# A helical minibinder against a DNA repair methyltransferase

A phenylalanine on a surface helix offers its ring to the binder, with a second phenylalanine nearby and an arginine on an adjoining loop. This site belongs to methylated-DNA--[protein]-cysteine S-methyltransferase from Candidatus Kinetoplastibacterium.

Target sequence: MIEEREYMFYCFFESPMGTIKLVSVNDSIISVSFCDMDSIFTNNIKNHYVLKLGVSPVLNIAINQLNQWFRKERFDFDLPLKFYGTDFQKSVWSNLRFLRFGNTISYKEFSCFLGRPKSYRAVSQAISHNPILILNPCHRVVAINTELSGFSGGLSRKQQLLNHEGHLYTDCSKNSKCLAEWEHGESFI

Starting 64-residue minibinder: MSEEERRRKLIMVVLFKGRAMYEGKMKYSEAVREVKKYAKENGVSDEVLRPALFQLKRTERRLQ

Backbone model:
Amino acid sequence: MIEEREYMFYCFFESPMGTIKLVSVNDSIISVSFCDMDSIFTNNIKNHYVLKLGVSPVLNIAINQLNQWFRKERFDFDLPLKFYGTDFQKSVWSNLRFLRFGNTISYKEFSCFLGRPKSYRAVSQAISHNPILILNPCHRVVAINTELSGFSGGLSRKQQLLNHEGHLYTDCSKNSKCLAEWEHGESFI
Amino acid sequence: MSEEERRRKLIMVVLFKGRAMYEGKMKYSEAVREVKKYAKENGVSDEVLRPALFQLKRTERRLQ
């Protein structure tokens, strides 16, 4: 029996930082990107699917969680993500999940966390190709010299995401260090 | 060591313990105990420790 062709659903979410395109296959999110920075990666795989403009059940859940996240009513995502890429890329992307709201680490520190302390350039390159922005928090990996880099949604949006999470980032041209003072948002009750 | 360096190293400890919890290699109570032990041994202030423990608890909630 020939397997049924899978749908690639896509829809749009209006965020404070611009229009976001979300893409799902089956029950997993495979891409989150800003529309003015469209990902060629998604275009490369869409030929294997029936493309459909619509809000799949998982996309609806993602939109609800993104709304909550932008309103500071949610700090973590609970969504199924699927990555397409090399084994190395997928290893890097899957470990971004451990970076929590309001925390940042350096590319060197993240490379150490991956068990690849001497491969930080390759790690950095993989991070810059993260196909699932915001939900997979690549914006939380920053350069030690306070320069913002490696974010496919644009450096202004990386700064806005970090500011949303409580980091006092200024224009990177001023070489300002992020003061990672994070307000405790949860009672210990 | 500076307070910022202590904070960054504690964040790294939390990341390793959080992944160990996710992989089923460590229980939440063990992770909390290890983070607190690290903080005591390295002179980490309560101002730095409290947010780190909060992050560890959020990791546990996602495993539920």
């Amino acid at each position: 029996m020939i397997e049924e062709r899978e749908y690639m659903f896509y829809c749009f979410f209006e965020s404070p930082m611009g229009t976001i395109k979300l893409v799902s296959v089956n029950d997993s999110i495979i891409s989150v990107s800003f529309c003015d920075m469209d990902s060629i990666f998604t275009n490369n795989i869409k030929n294997h699917y029936v493309l459909k403009l619509g809000v799949s059940p998982v996309l609806n859940i993602a939109i609800n969680q993104l709304n909550q996240w932008f309103r500071k009513e949610r700090f973590d995502f609970d969504l199924p993500l699927k990555f397409y890429g090399t084994d190395f890329q997928k290893s890097v992307w899957s470990n971004l999940r451990f970076l929590r709201f309001g925390n940042t680490i350096s590319y060197k520190e993240f490379s150490c966390f991956l068990g690849r302390p001497k491969s930080y350039r390759a790690v950095s390159q993989a991070i810059s190709h993260n196909p699932i922005l915001i939900l997979n928090p690549c914006h939380r990996v920053v350069a030690i010299n306070t320069e913002l880099s490696g974010f496919s949604g644009g450096l202004s949006r990386k700064q806005q995401l970090l500011n949303h999470e409580g980091h006092l980032y200024t224009d990177c041209s001023k070489n300002s260090k992020c003061l990672a003072e994070w307000e405790h948002g949860e009672s210990f009750i | 060591m500076s307070e910022e360096e202590r904070r960054r190293k504690l964040i790294m400890v939390v990341l390793f313990k959080g992944r160990a919890m996710y992989e089923g290699k460590m229980k939440y109570s063990e992770a909390v105990r290890e983070v607190k032990k690290y903080a005591k041994e390295n002179g980490v202030s309560d101002e730095v420790l409290r947010p780190a423990l909060f992050q560890l608890k959020r990791t546990e909630r996602r495993l539920q």

All structures and outcomes here are computed predictions, plausible but untested by experiment.

Binder helix 1 lies across the target's Phe98 and Phe113, while helix 3 runs past the loops bearing Asp76 and Arg100. Below, residues numbered 75 or higher always belong to the target, and lower numbers to the binder. Each variant is compared with the parent sequence, the best design up to that point.

## R8E, Q55W and T59Y

In the binder, Arg8 forms a salt bridge with the target's Glu109, Gln55 rests against Arg100 and Asn103, and Thr59 hydrogen-bonds to Arg100. The variant is predicted to bind worse.

The binder shifts. Trp55 keeps the same neighbors and Tyr59 reaches the Phe98 backbone, but Glu8 now faces a like charge. Repulsion from Glu109 is a plausible cost, though the bulky rings may contribute.

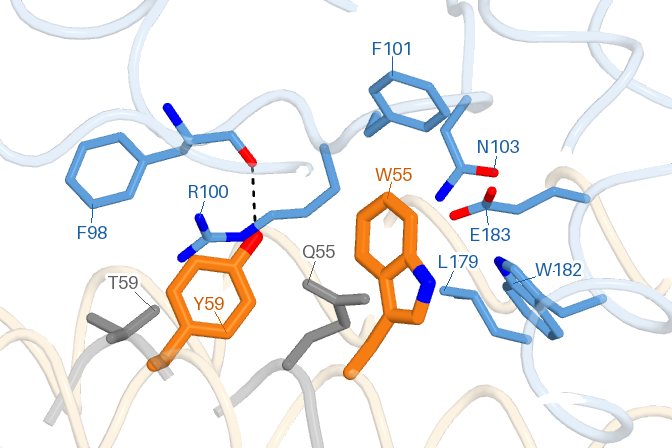
Q55W and T59Y near the target's Phe98, Arg100 and Asn103, with old side chains gray, new ones orange and target residues blue. Dashes in these pictures mark polar contacts in a single prediction; the description keeps to bonds found in a majority of the models.

## Q55D

Gln55, on helix 3, touches Arg100 and Asn103 without a hydrogen bond. Changing it alone to aspartate is predicted to improve binding.

Asp55 stays against Arg100 and gains a hydrogen bond to Asn103. A short, negatively charged acceptor probably suits this spot beside an arginine. Q55D enters the parent sequence.

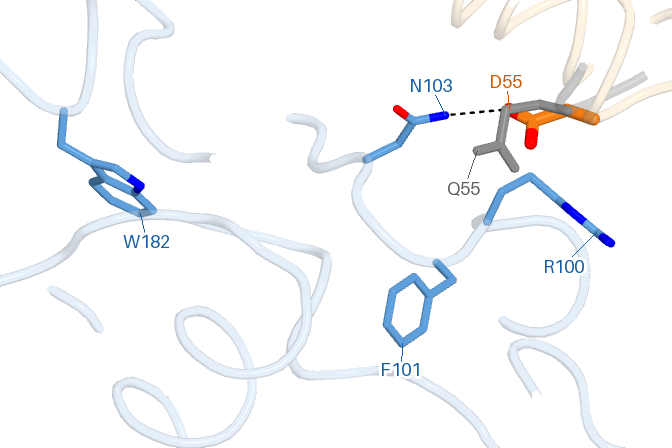
Q55D with the target's Arg100, Phe101, Asn103 and Trp182.

## R19M

Arg19, on helix 1, lies against Phe98 and Phe113 and hydrogen-bonds to Asn95 and the Phe113 backbone. With methionine here, the design is predicted to bind far more weakly.

Met19 still touches both rings, but the hydrogen bonds vanish and the binder moves. Methionine can mimic arginine's hydrocarbon stem but not its guanidinium tip, which apparently helps fix the helix in place.

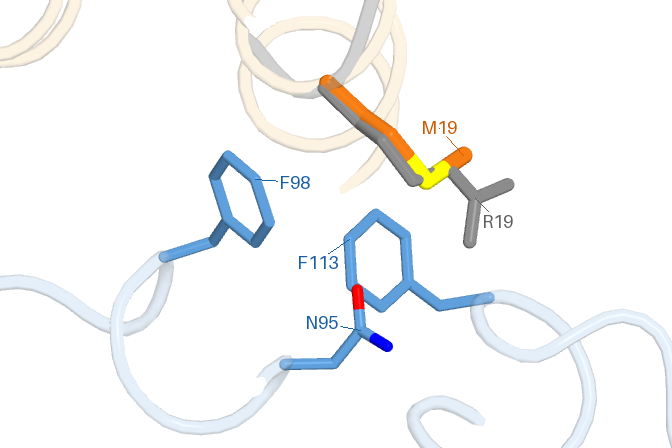
R19M beside the target's Asn95, Phe98 and Phe113, with the old binder laid onto the new pose.

## L15K

Leu15 sits in a hydrophobic pocket lined by the target's Phe98, Leu99, Ile105 and Phe113. Lysine is computed to be highly unfavorable.

The model can no longer place the binder reliably. The likely cause is the cost of burying a charge among nonpolar side chains.

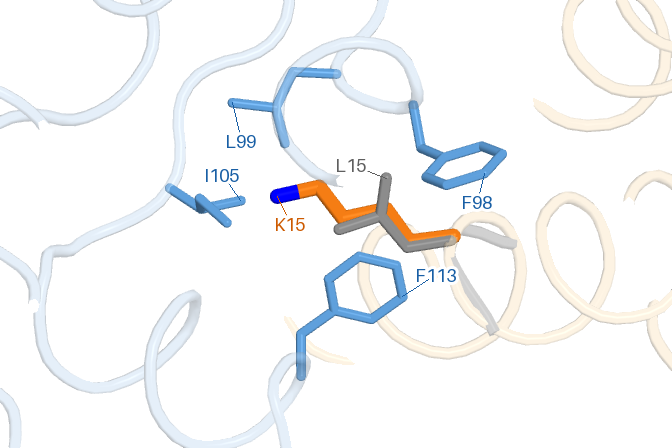
L15K near the target's Phe98, Leu99, Ile105 and Phe113, with the variant laid onto the earlier pose.

## R19E and R62M

Arg19 links Asn95 to the phenylalanines. Arg62, near the end of helix 3, touches Asp76 and bonds to the Phe77 backbone, close to the like charge of Arg100. This variant is far inferior by the score.

No dependable binding mode emerges. Glutamate cannot donate Arg19's hydrogen bonds, which may be explanation enough given R19M. The effect of Met62 cannot be separated out.

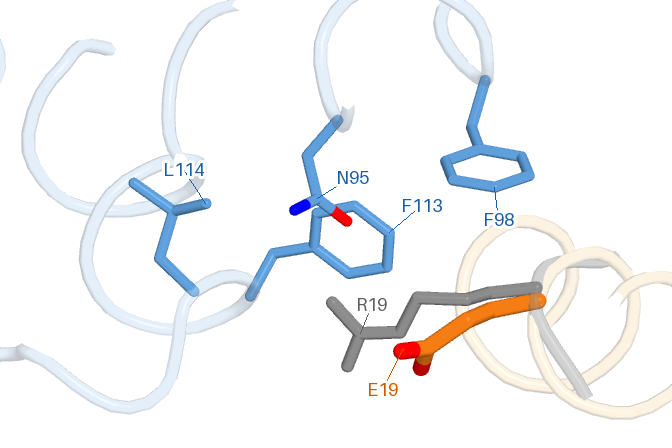
R19E near the target's Asn95, Phe98, Phe113 and Leu114, with the variant laid onto the earlier pose.

## L15M and P51H

Leu15 occupies the hydrophobic pocket, while Pro51, on helix 3, has no consistent partner in the parent sequence. The pair is predicted to bind more tightly.

Met15 keeps leucine's contacts and also reaches Phe110, and His51 meets Tyr169 and Trp182. As the binder resettles, its Arg50 and Phe54 also find Trp182. Deeper filling of the pocket, the new aromatic contacts or both could account for the gain. Both mutations carry forward.

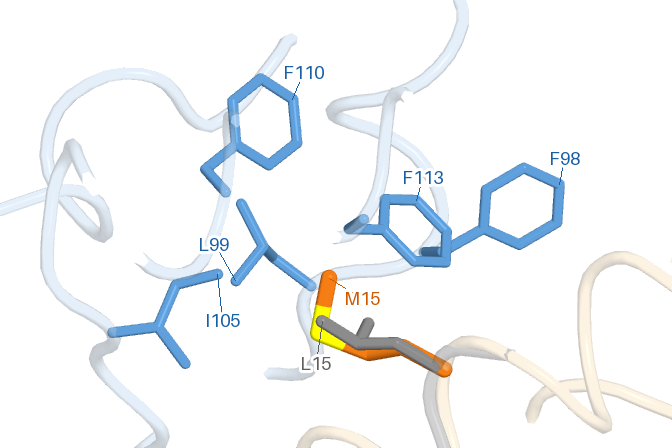
L15M among the target's Phe98, Leu99, Ile105, Phe110 and Phe113, with the old binder laid onto the new pose.

## R7K and I11L

On helix 1, Arg7 only grazes the target's Asn103, and Ile11 rests against it. These conservative mutations are predicted to impair binding.

Lys7 has no lasting contact, while Leu11 touches Asn103 and Ile105. Elsewhere, Met15 loses Phe98, His51 loses Tyr169, and Arg62 approaches Arg100. Small changes in shape at the rim may disturb the fit farther in.

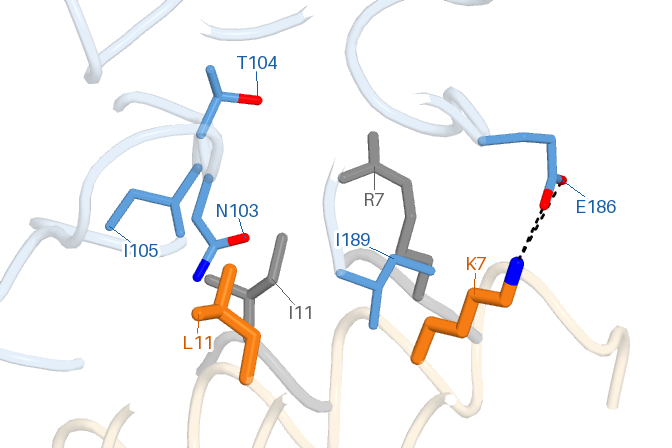
R7K and I11L with the target's Asn103, Thr104 and Ile105.

## R8T, M15F and R62Q

Arg8 pairs with Glu109 and Met15 fills the pocket. Arg62 now bonds to the Phe77 backbone and forms a salt bridge with Asp78. The variant is predicted to bind much worse.

Its position on the target becomes uncertain. A rigid ring may not fit where flexible methionine does, but the salt-bridging arginines go too, so the cause is unresolved.

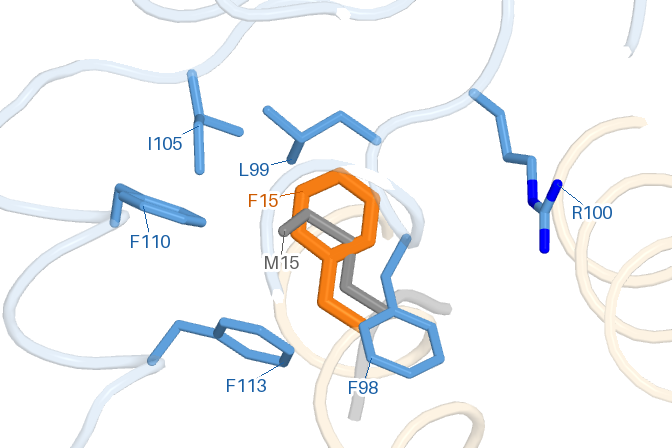
M15F among the target's Phe98, Leu99, Ile105, Phe110 and Phe113.

## Y22H and F54H

Tyr22 hydrogen-bonds to Arg97 and lies against both it and Phe98, while Phe54 touches Trp182. With histidine at both positions, the design is about level by the score, and the parent sequence stays.

His22 keeps only Phe98. The binder shifts, and helix 3 loses its contacts with Tyr169 and Trp182. The contacts do not explain why this costs so little, but those interactions appear dispensable here.

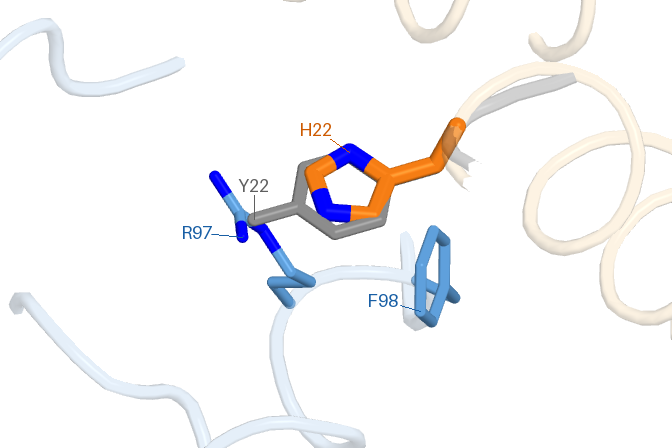
Y22H beside the target's Arg97 and Phe98, with the old binder laid onto the new pose.

## F16V and R50A

Phe16 leans on the target's Phe113, and Arg50 on Trp182. Shortening both is computed to be unfavorable.

Val16 still touches Phe113, but the binder moves and neither Ala50 nor Phe54 reaches Trp182. Since the preceding variant tolerates losing Trp182, reduced cover over Phe113 is the likelier cause, though it is not isolated.

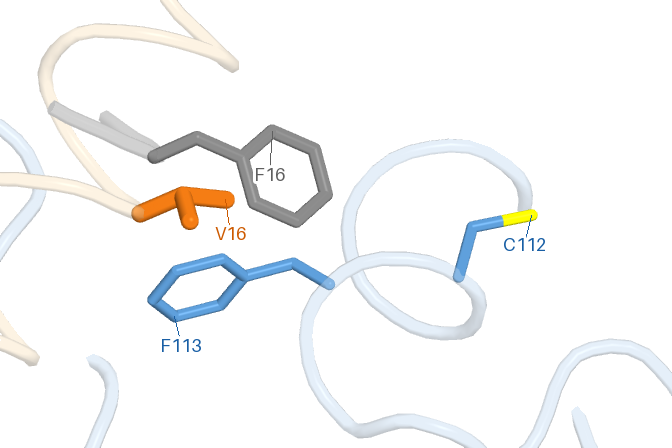
F16V next to the target's Cys112 and Phe113.

## M12S and Y22Q

Met12 spans Ile105, Glu109 and Phe113, and Tyr22 covers Arg97 and Phe98. Together, these mutations are predicted to impair binding severely.

The model finds no trustworthy arrangement for the complex. Both new side chains are polar and nonaromatic, so helix 1 probably loses hydrophobic cover at both ends of the patch.

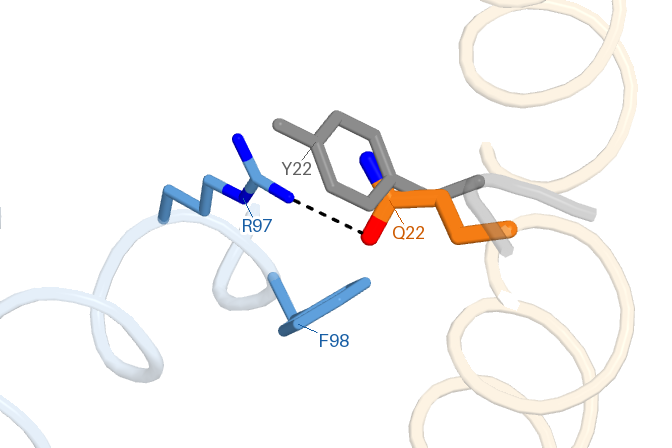
Y22Q beside the target's Arg97 and Phe98.

## R8H, R19F and R50T

These binder arginines engage Glu109, the region around Asn95 and Phe113, and Trp182, respectively. Replacing them all gives a variant far inferior by the score.

The binder has no well-defined placement. Phenylalanine, like methionine and glutamate, cannot donate Arg19's hydrogen bonds, although the other mutations may add to the loss.

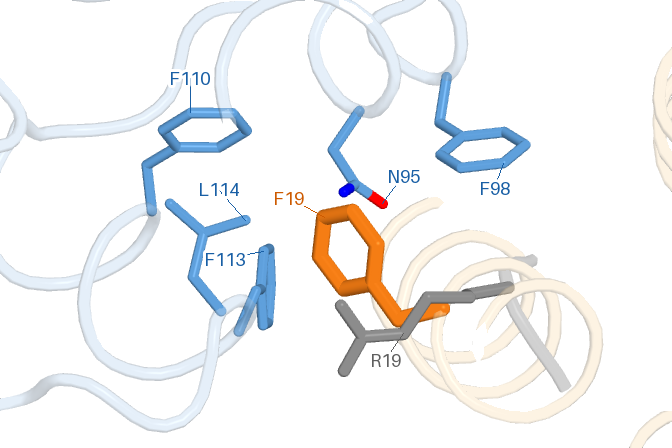
R19F among the target's Asn95, Phe98, Phe110, Phe113 and Leu114.

## M15T and R61L

Met15 reaches through the pocket to Phe110, whereas Arg61 has no regular target contact. The variant is predicted to bind much more weakly.

Thr15 retains only Phe98 and Phe113, Leu61 finds no partner, and the shifted binder loses the contact between Met12 and Phe113. Short, polar threonine probably leaves the pocket underfilled.

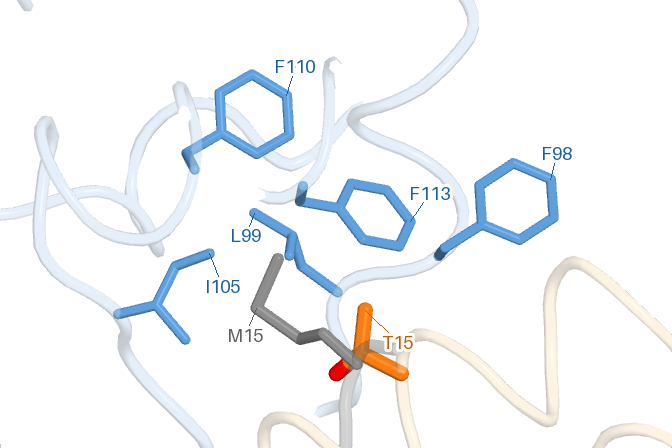
M15T among the target's Phe98, Leu99, Ile105, Phe110 and Phe113.

## M12L

Met12 lies at the pocket's edge, against Ile105, Glu109 and Phe113. Leucine leaves predicted binding essentially unchanged, and the parent sequence is retained.

Leu12 touches only Glu109, and His51 loses Trp182. This edge position seems not to need methionine's full reach.

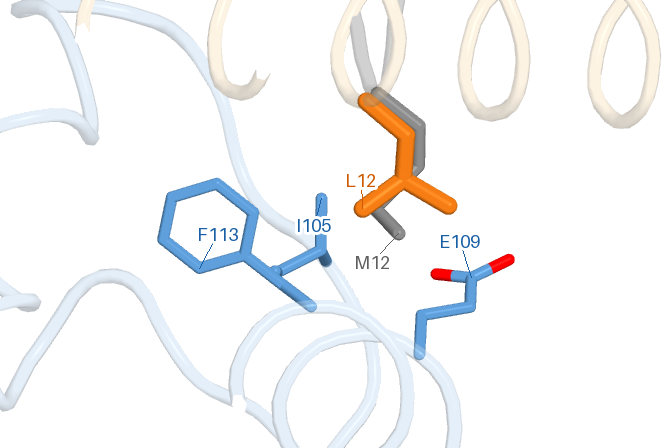
M12L with the target's Ile105, Glu109 and Phe113.

## R62Y

Arg62 bonds to the Phe77 backbone and pairs with Asp78. Tyrosine is computed to be roughly neutral and is not adopted.

Tyr62 simply rests against Phe77 in a shifted complex. The arginine's polar bonds may be worth little overall, perhaps because its charge also lies in the neighborhood of Arg100.

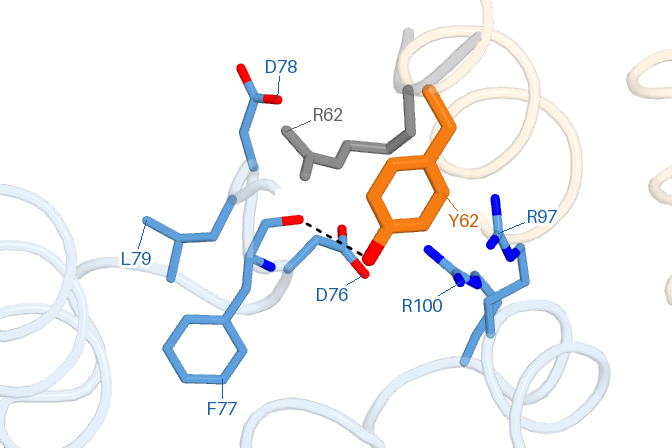
R62Y near the target's Asp76, Phe77, Asp78 and Arg100.

## F54V, D55E and R61F

Phe54 touches Trp182, and Arg61 has no stable partner. Asp55 sits against Arg100 and, in the current parent sequence, hydrogen-bonds to Asn103 and Tyr169. The combination is computed to be strongly unfavorable.

Glu55 keeps Arg100 and Asn103 but loses Tyr169, while Val54 and Phe61 make no steady contact. Helix 3 lets go of Trp182, and Arg62 nears Arg100. Glutamate may be too long here, but the contacts do not fully explain so large a drop.

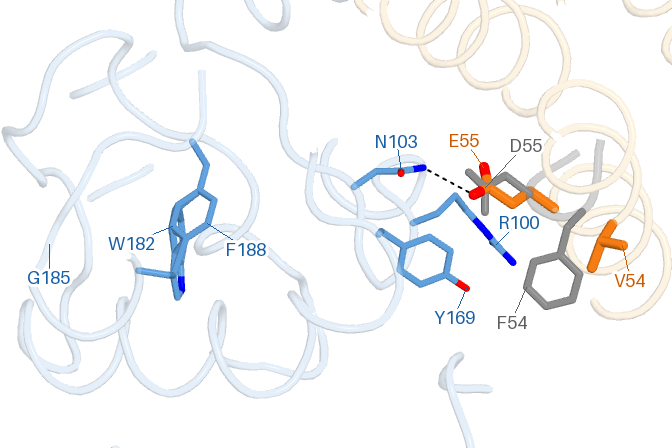
F54V and D55E with the target's Arg100, Asn103, Tyr169 and Trp182.

## G18S, D46E and R62E

Gly18 just brushes Phe98, Asp46 has no consistent contact, and Arg62 engages Phe77 and Asp78. This variant is superior by the score.

Ser18 settles against Phe98, and Glu46 remains unpartnered. In the adjusted complex, Glu62 forms a salt bridge with Arg100, and Thr59 hydrogen-bonds to that same arginine. Placing an acid beside Arg100 is a plausible source of the gain, though Ser18 may share the credit. All three mutations join the parent sequence.

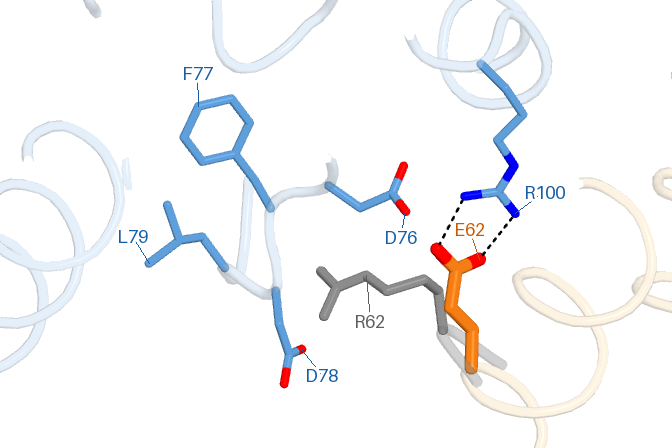
R62E near the target's Asp76, Phe77, Asp78 and Arg100.

## M15L, F16N and R58V

Met15 fills the pocket, Phe16 covers Phe113, and Arg58 forms a salt bridge with Asp76. The variant is predicted to bind worse and is set aside.

Leu15 misses Ile105 and Phe110, Asn16 still touches Phe113, and Val58 contacts Asp76 and Arg100 without a charge to pair. The binder shifts, and Arg19 loses its bond to Asn95. Looser packing and the missing polar bonds could each contribute.

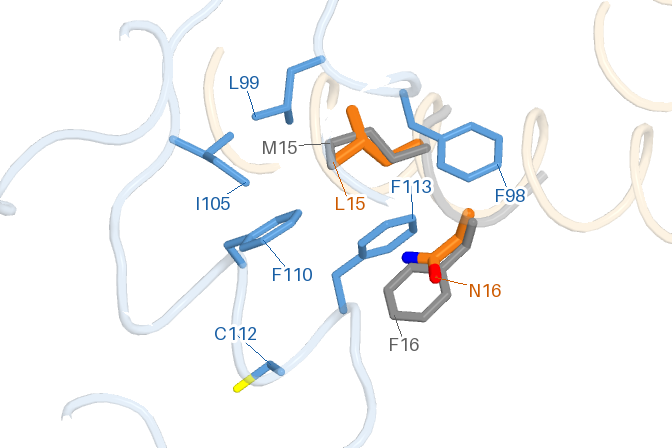
M15L and F16N with the target's Phe98, Ile105, Phe110 and Phe113.

## The resulting design

The best design carries L15M, G18S, D46E, P51H, Q55D and R62E. It is predicted to bind far better than the starting minibinder, with a confidently modelled interface.

Final sequence: MSEEERRRKLIMVVMFKSRAMYEGKMKYSEAVREVKKYAKENGVSEEVLRHALFDLKRTERELQ

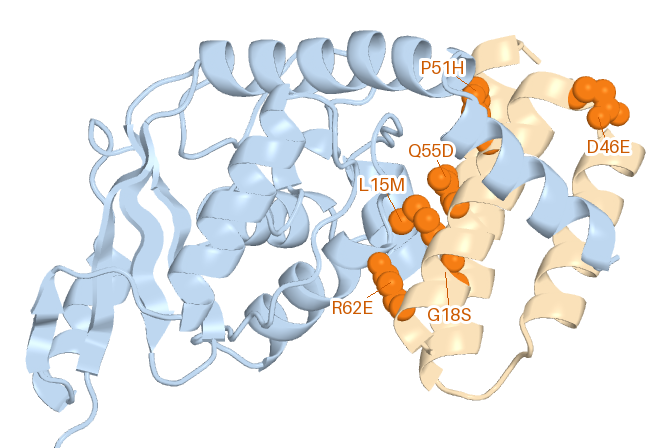
The whole final complex, with the target pale blue, the binder pale orange and side chains that differ from the start as orange spheres.

## What this target wants from a binder

The predictions favor an interface centered on binder positions 15 and 19. Position 15 needs a sizable aliphatic side chain for the pocket between the target's Phe98 and Phe113. Methionine reaches deepest and leucine also fits, whereas lysine, and variants carrying threonine or phenylalanine, fare far worse. Position 19 favors arginine, which combines contact with both rings and hydrogen bonds to Asn95 and the Phe113 backbone.

Around this center, the predictions lean toward methionine or leucine at 12 and rings at 16 and 22, though the evidence for the rings comes from combined mutations.

On helix 3, the target's Arg100 and Asn103 favor acidic and polar partners: aspartate at 55, the best-isolated gain, and probably threonine at 59 and glutamate at 62. Arginines at 8 and 58 complement the target's Glu109 and Asp76. Contacts with Trp182 appear more negotiable.

The changes to avoid, by these predictions, are burying a charge in the pocket, underfilling it, removing Arg19's hydrogen-bond donors and, less certainly, setting like charges beside Glu109 or Arg100.